Designing a minibinder for the AP complex mu/sigma subunit domain-containing protein

The target is the AP complex mu/sigma subunit domain-containing protein from leotiomyceta, or possibly one domain of it.

Target sequence: MLSGMLIFNQKGENLIFRAFRSDCRPRLADIFRIQVISNPQVRSPILTLGSTTFSHVKHENIYLVAVTKSNANAALVFEFLYRLVMLGKSYFGKLDEEAVKNNFVLIYELLDGKR

Starting binder sequence: GRQKKMFIRLLKKMLKDKKVSKNFKNILRELIKTYEEEEEDDPEYLKLLMKLAKKRLREMGMEEYVKEIEEIENN

Structure prediction before any mutation:
């Protein structure tokens, strides 16, 4: 069960913010920017800070980030992230920053499971 | 608050420092943009941001900025 989804470009600009639960606050974006995007030596796709877990996939020139609280199943979270990448490639040919910026409505629909 | 304004000022100072990497400056710009637009004052969130910034600055060898953040924390 996801608390939210974020998509960033390589500069740390938040392209997409979708909160599924109220505990996914917009300010969580700054945590990911500082801890992951600012640090080229990050090796783990998982960042845990307190009860919050950020799981990410870096694809092309964007970061797709799933936010979860306590006891989330990591395999299911990454299956969701990879499914989003596959769906994005199917709809846009290439899921990159330009595709996200030009297709916000469809991206939010994909995150909501409407497609 | 006062600490938020001091922290934002420090972030802007780092943007002008040639020793700060382009990659980190991109992050600083996003932090400033987001944090200036936010009206709500949250001291615990600011405390967290300053802690994370110090960690990154230490890893980058920028101890002078770590000390400036510590001065903000003490005011």
């Amino acid at each position: 069960m996801l608390s939210g989804m974020l998509i960033f470009n390589q500069k740390g600009e938040n392209l997409i913010f979708r909160a599924f639960r109220s505990d996914c606050r917009p300010r969580l974006a700054d945590i990911f920017r500082i801890q992951v995007i600012s640090n080229p030596q990050v090796r783990s796709p998982i960042l845990t800070l307190g009860s919050t877990t950020f799981s990410h996939v870096k694809h092309e020139n964007i970061y797709l980030v799933a936010v979860t609280k306590s006891n989330a199943n990591a395999a299911l979270v990454f299956e969701f992230l990879y499914r989003l990448v596959m769906l994005g490639k199917s709809y846009f040919g290439k899921l990159d920053e330009e595709a996200v910026k030009n297709n916000f409505v469809l991206i939010y629909e994909l995150l909501d499971g409407k497609r | 608050g006062r600490q938020k304004k001091m922290f934002i000022r420090l972030l802007k100072k780092m943007l002008k420092d040639k020793k700060v990497s382009k990659n980190f400056k991109n992050i600083l710009r996003e932090l400033i943009k987001t944090y200036e637009e936010e009206e709500e004052d949250d001291p615990e969130y600011l405390k967290l941001l300053m802690k994370l910034a110090k960690k990154r600055l230490r890893e980058m060898g920028m101890e002078e900025y770590v000390k400036e953040i510590e001065e903000i924390e003490n005011n």

Every structure and every effect on binding described here comes from computation, not from experiment.

Design 1. Does predicted binding survive changing the binder's glutamate 30 to lysine and arginine 56 to asparagine? In the starting design, the first incumbent, Glu30 rests against target Gly12, Glu13 and Arg33, while Arg56 touches target Ile34 and Asn39 and hydrogen-bonds to Ser38. Result: No, it weakens sharply. The binder cannot be placed reliably. Repulsion between lysine and target Arg33 may contribute, as may asparagine's shorter reach.

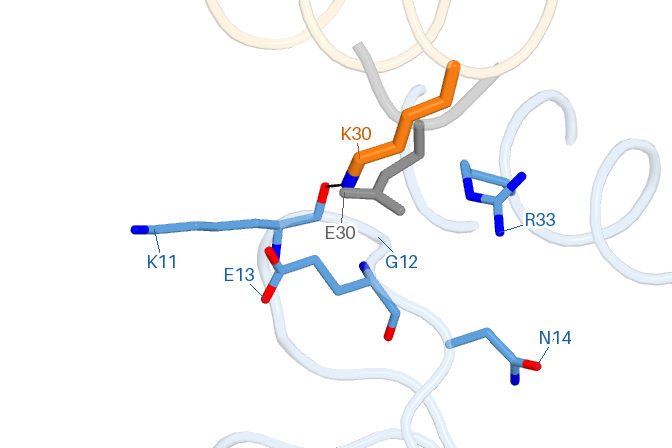
Glutamate 30 to lysine, with the old side chain gray, the new one orange, and target residues including Glu13 and Arg33 blue. The close-ups each come from a single predicted structure, whose polar contacts are dashed; the text counts only contacts that most of the models share.

Design 2. If we change binder glutamate 30 to leucine and aspartate 42 to histidine, do we lose predicted affinity? Glu30 touches target Gly12, Glu13 and Arg33, and Asp42, in a binder loop, forms a salt bridge with target Arg27. Result: Yes, it falls steeply. No trustworthy binding arrangement emerges, perhaps because both changes remove a negative charge facing a target arginine.

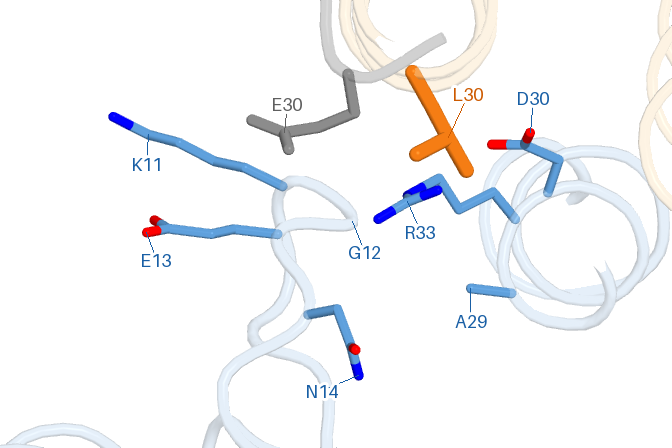
Glutamate 30 to leucine, overlaid on the incumbent's pose near target Gly12, Glu13 and Arg33.

Design 3. Is modelled binding impaired by changing binder glutamate 30 to lysine and aspartate 42 to alanine? The two acids meet target Arg33 and Arg27, respectively. Result: Yes, severely impaired. The binder sits differently, and neither new residue keeps a consistent contact with the target. The acids may help set its orientation.

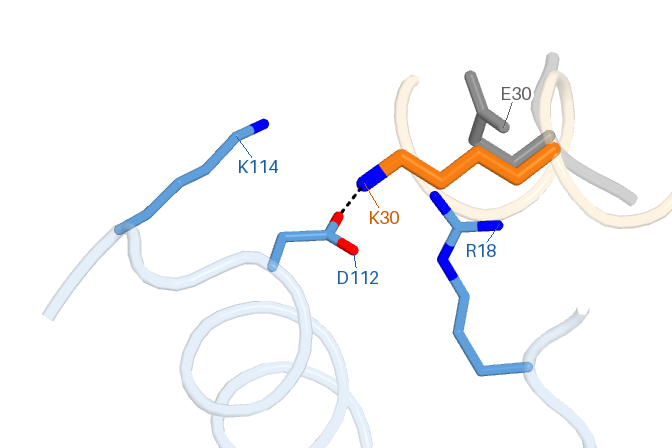
Glutamate 30 to lysine, with the incumbent overlaid on this design's pose and target Arg18, Asp112 and Lys114 drawn.

Design 4. Does changing binder asparagine 26 to glycine and leucine 52 to valine strengthen or weaken the predicted complex? Asn26, in the second helix, touches target Lys11; Leu52, in the third, lies against target Ile31 and Gln35. Result: It weakens it greatly. Gly26 only grazes target Lys11, and Val52 trades target Ile31 for Ile34 while keeping Gln35. Valine may be too short here, and flexible glycine may loosen its helix.

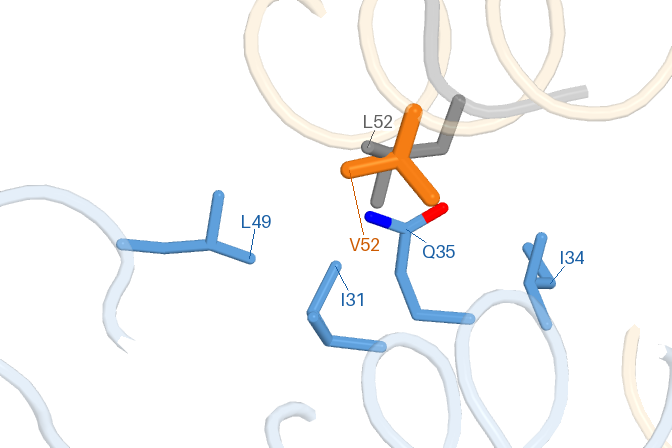
Leucine 52 to valine, beside target Ile31, Ile34, Gln35 and Leu49.

Design 5. Does computed binding survive changing binder asparagine 26 to aspartate and leucine 31 to phenylalanine? Asn26 meets target Lys11, and Leu31, on the same helix, sits against target Asp30 and Ile34. Result: No, it weakens. Both replacements keep those partners, but binder Leu48 loses target Ile31 and binder Arg56 loses target Ile34. The bulky ring may nudge the binder's third helix away.

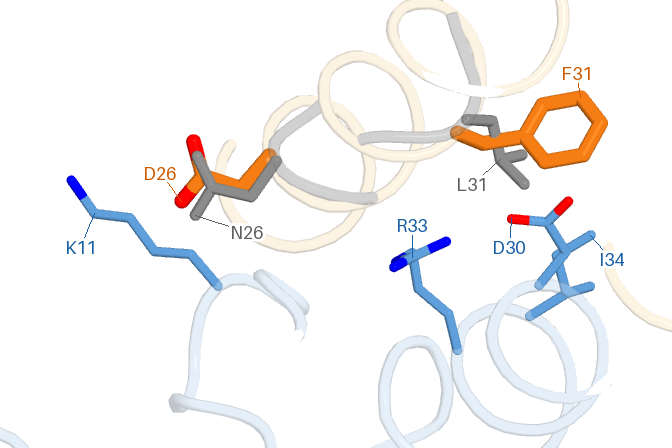
Leucine 31 to phenylalanine and asparagine 26 to aspartate, with target Lys11, Asp30, Arg33 and Ile34.

Design 6. If we change binder asparagine 26 to valine and leucine 31 to phenylalanine, do we lose expected affinity? Again Asn26 contacts target Lys11, and Leu31 contacts target Asp30 and Ile34. Result: Yes, it falls a long way. Those contacts persist and binder Ile27 now reaches target Lys11, but the same Leu48 and Arg56 contacts vanish as in design 5. The repetition casts suspicion on phenylalanine, and valine's poor fit to helices may add to the cost.

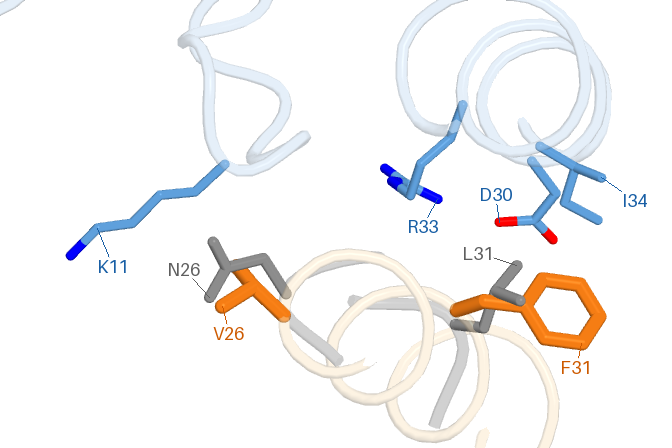
Leucine 31 to phenylalanine and asparagine 26 to valine, with target Lys11, Asp30, Arg33 and Ile34.

Design 7. Is predicted binding impaired by changing binder leucine 52 to serine and arginine 56 to histidine? Leu52 covers target Ile31 and Gln35; Arg56 touches target Ile34 and Asn39 and hydrogen-bonds to the backbone and side chain of Ser38. Result: Yes, badly impaired. The binder's placement becomes uncertain. Losing both a hydrophobic side chain and a long hydrogen-bond donor probably leaves its third helix poorly anchored.

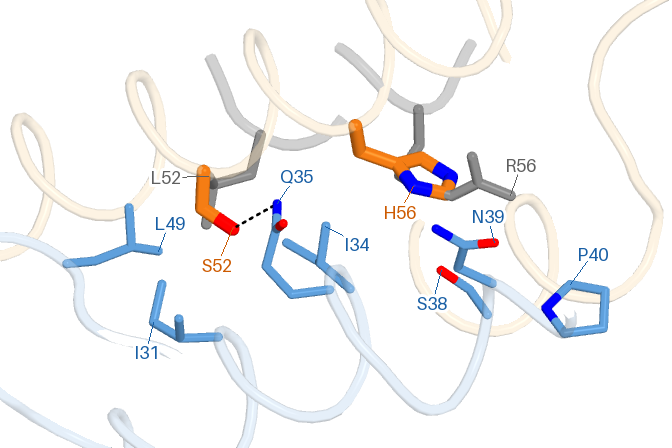
Arginine 56 to histidine and leucine 52 to serine, near target Ile31, Ile34, Gln35, Ser38 and Asn39.

Design 8. Does changing binder tyrosine 45 to phenylalanine and alanine 53 to serine strengthen or weaken the modelled complex? Both sit in the third helix. Tyr45 lies along target Arg27, hydrogen-bonding to its backbone and to target Asp30, while Ala53 just brushes target Ile34. Result: It strengthens it, and this design becomes the incumbent. Phe45 gives up the hydrogen bonds, keeps target Arg27 and adds target Ile31; Ser53 remains marginal. A nonpolar ring may suit this spot better, though neither change is tested alone.

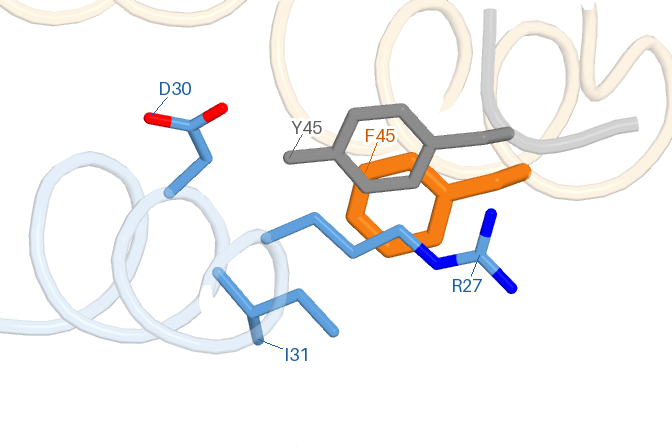
Tyrosine 45 to phenylalanine, beside target Arg27, Asp30 and Ile31.

Design 9. Does predicted binding survive changing binder glutamate 30 to tyrosine and aspartate 42 to asparagine? In the incumbent, Glu30 forms a salt bridge with target Arg33, as Asp42 does with target Arg27. Result: No, it weakens drastically. The model finds no dependable position for the binder. Neither replacement is charged, so the loss of charge pairing is a plausible cause.

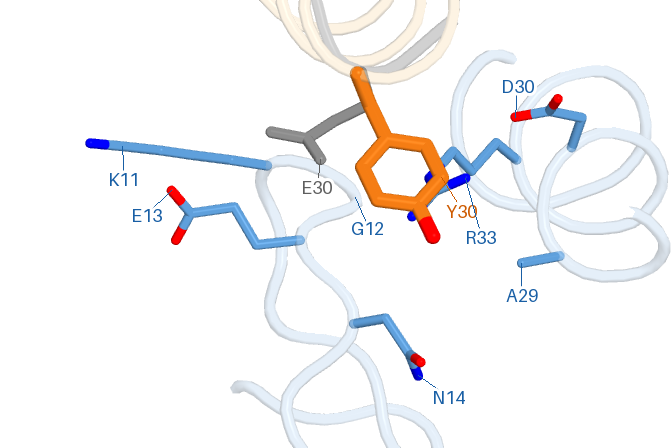
Glutamate 30 to tyrosine, overlaid on the incumbent's pose near target Gly12, Glu13 and Arg33.

Design 10. If we change binder glutamate 30 to aspartate and leucine 52 to tyrosine, do we lose computed affinity? Glu30 reaches target Gly12, Glu13 and Arg33, and Leu52 nestles against target Ile31, Gln35 and Leu49. Result: Yes, it falls heavily. Binder Asp30 scarcely reaches glutamate's partners and loses the salt bridge, while Tyr52 keeps leucine's and adds a backbone hydrogen bond to target Gln35. Other hydrogen bonds appear, but binder Asn26, Thr34 and Leu49 lose packing. The shorter acid and larger ring may together disturb the fit.

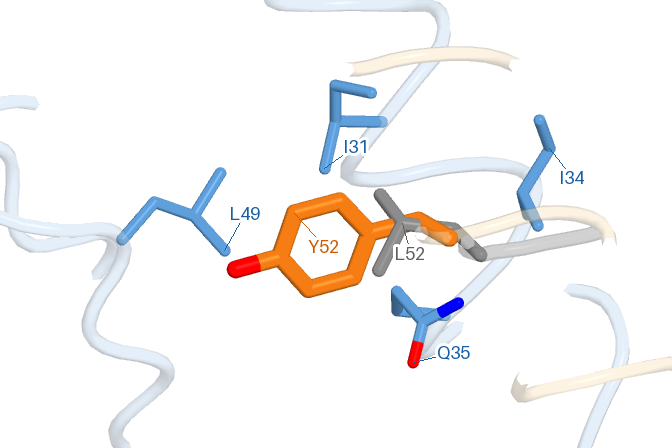
Leucine 52 to tyrosine, among target Ile31, Ile34, Gln35 and Leu49.

Design 11. Is modelled binding impaired by changing binder leucine 31 to isoleucine and serine 53 to methionine? Leu31 contacts target Asp30 and Ile34, and Ser53 hardly reaches that same Ile34. Result: Not at all; it is enhanced, and both changes join the incumbent. Binder Ile31 retains leucine's partners, Met53 settles against target Ile34, and binder Thr34 gains contact with target Arg27. Fuller burial of the target's hydrophobic Ile34 is a likely reason, and either change could contribute.

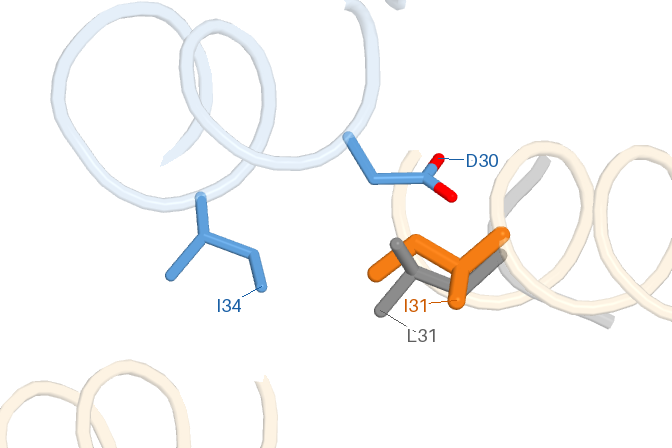
Leucine 31 to isoleucine, next to target Asp30 and Ile34.

Design 12. Does changing binder tyrosine 35 to glutamine and glutamate 38 to aspartate strengthen or weaken the predicted complex? Tyr35, in the second helix, skims target Asp30, and Glu38, in the loop, forms a salt bridge with target Arg27. Result: It strengthens it, and both changes are carried forward. Binder Gln35 hydrogen-bonds to target Asp30, whereas Asp38 nearly lets go of target Arg27. Binder Thr34 loses its packing on target Arg27 and its hydrogen bond to Asp30, and binder Glu30 no longer crowds the like-charged target Glu13. The new bond and eased repulsion may outweigh the losses, but the contacts alone do not settle it.

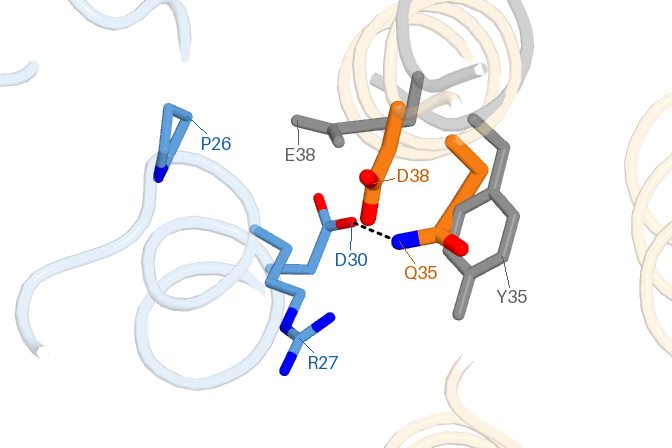
Glutamate 38 to aspartate and tyrosine 35 to glutamine, near target Pro26, Arg27 and Asp30.

Design 13. Does computed binding survive changing binder glutamate 30 to aspartate and leucine 49 to lysine? Glu30 touches target Gly12 and Glu13 and pairs with Arg33; binder Leu49, in the third helix, rests on target Asp30 and Ile34. Result: No, it weakens. The aspartate keeps only target Arg33, salt bridge included. Lys49 pairs with target Asp30 but leaves Ile34, and binder Gln35 loses its hydrogen bond. An added salt bridge apparently cannot repay these losses.

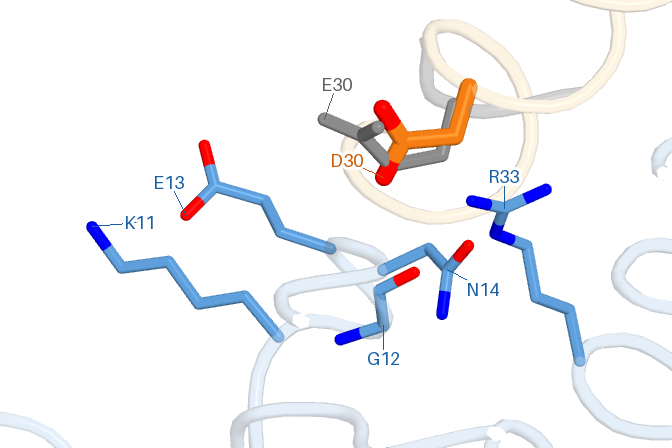
Glutamate 30 to aspartate, near target Gly12, Glu13 and Arg33.

Design 14. If we change binder asparagine 26 to tyrosine and glutamate 40 to serine, do we lose predicted affinity? Asn26 touches target Lys11, and Glu40, in the loop, forms salt bridges with target Arg25 and Arg27. Result: No, it is roughly kept, and the incumbent stays. Tyr26 still meets target Lys11, Ser40 hydrogen-bonds to target Arg27, and binder Asp38 comes to rest against that arginine. These contacts may offset the missing salt bridges.

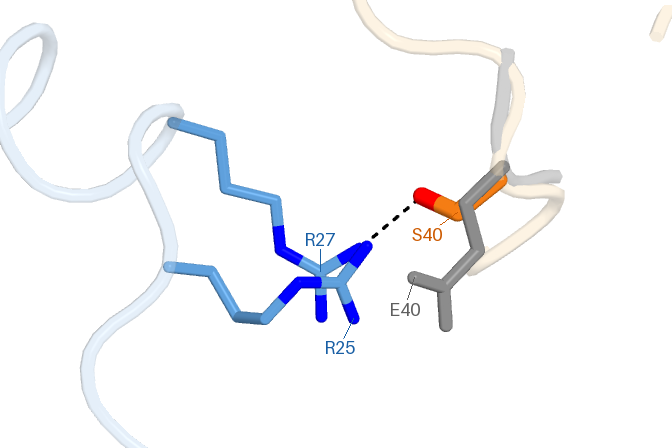
Glutamate 40 to serine, beside target Arg25 and Arg27.

Design 15. Is expected binding impaired by changing binder isoleucine 27 to valine and aspartate 42 to proline? Ile27, in the second helix, fits against target Arg33, Ile37 and Ser38, and Asp42 pairs with target Arg27. Result: Yes, impaired. Both new residues keep their neighbours, but proline cannot form a salt bridge, and binder Glu30 and Glu40 lose theirs too. Weaker charge pairing seems a likelier cause than lost packing.

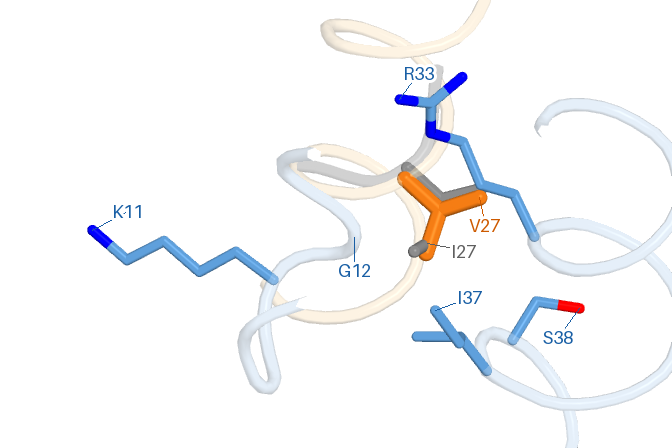
Isoleucine 27 to valine, near target Arg33, Ile37 and Ser38.

Design 16. Does changing binder phenylalanine 45 to tryptophan and leucine 48 to valine strengthen or weaken the modelled complex? Phe45 lies against target Arg27 and Ile31, while Leu48, a helical turn away, only grazes that isoleucine. Result: It does neither to any clear degree, so the incumbent is retained. Trp45 adds target Leu28, Val48 lightly brushes target Leu49, and binder Glu40 loses its bridge to target Arg27. There seems to be room for a larger ring, with gains and losses about balanced.

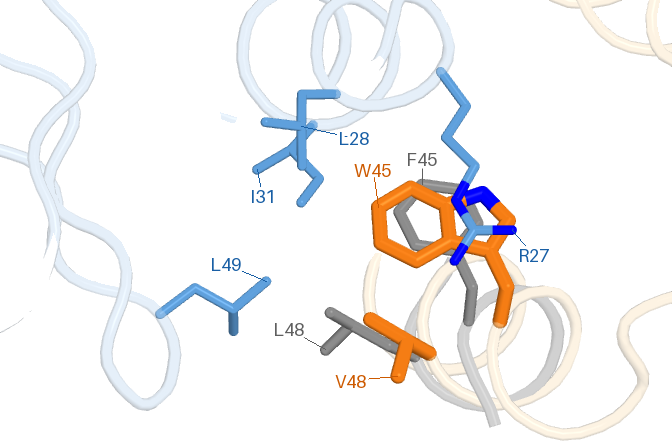
Phenylalanine 45 to tryptophan and leucine 48 to valine, with target Arg27, Leu28, Ile31 and Leu49.

Design 17. Does predicted binding survive changing binder phenylalanine 45 to glutamate and leucine 52 to methionine? Phe45 contacts target Arg27 and Ile31, and Leu52 contacts target Ile31, Gln35 and Leu49. Result: No, it weakens. Met52 keeps leucine's partners. Glu45 forms salt bridges with target Arg25 and Arg27 but leaves Ile31, and binder Glu40 and Asp42 lose their bridges to Arg27. The new acid probably competes with the loop while sacrificing hydrophobic contact.

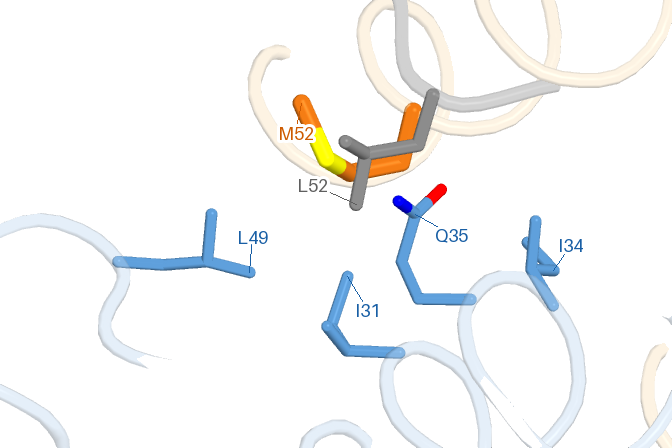
Leucine 52 to methionine, among target Ile31, Ile34, Gln35 and Leu49.

Design 18. If we change binder glutamate 30 to isoleucine and arginine 56 to lysine, do we lose computed affinity? Glu30 touches target Gly12 and Glu13 and pairs with Arg33; Arg56 hydrogen-bonds to target Ser38 and touches Asn39. Result: Yes, it falls. Ile30 keeps the packing without the salt bridge. Lys56 bonds to target Asn39 and the Ser38 backbone but no longer to the serine's side chain. Binder Asn26 also leaves target Lys11, and binder Thr34 loses its bond to target Arg33. The weaker polar hold on that arginine may explain part of the decline.

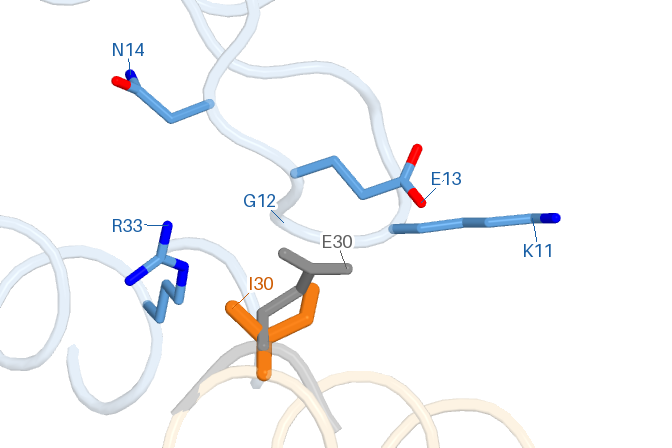
Glutamate 30 to isoleucine, near target Gly12, Glu13 and Arg33.

The best overall is design 12, predicted to bind far better than the start. It carries leucine 31 to isoleucine, tyrosine 35 to glutamine, glutamate 38 to aspartate, tyrosine 45 to phenylalanine and, by way of serine, alanine 53 to methionine.

Final binder sequence: GRQKKMFIRLLKKMLKDKKVSKNFKNILREIIKTQEEDEEDDPEFLKLLMKLMKKRLREMGMEEYVKEIEEIENN

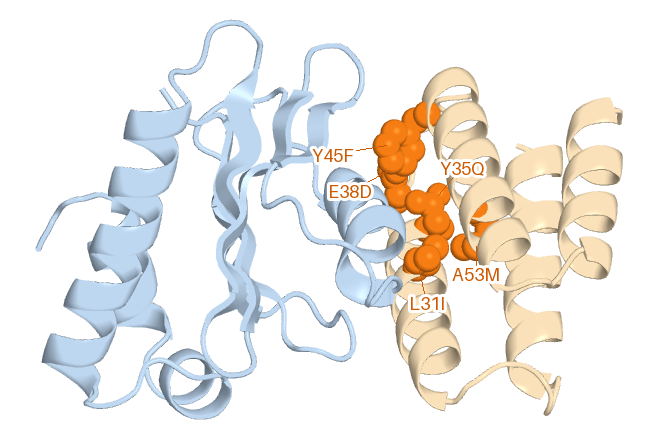
The whole final complex, with the target pale blue, the binder pale orange and the side chains that differ from the start as orange spheres.

Because the changes come in pairs, preferences at single positions are inferences. The predictions favor a binder that covers Ile31, Ile34 and Ile37 on the target helix with nonpolar side chains: isoleucines at binder positions 27 and 31, a hydrophobic ring at 45, leucines at 49 and 52, and methionine at 53. Around this core they favor polar partners with the reach to engage the target: Glu30 for target Arg33, Asp42 for target Arg27, Gln35 for target Asp30, and Arg56 for target Ser38. Binder positions 40 and 48 appear more forgiving, and 26 accepts tyrosine.

The predictions argue against shortening binder Glu30, removing its charge or that of Asp42, and replacing Leu52 or Arg56. They also disfavor phenylalanine at binder position 31, glycine or valine at 26, and charged residues at 45 or 49, where a new salt bridge comes at the expense of hydrophobic packing.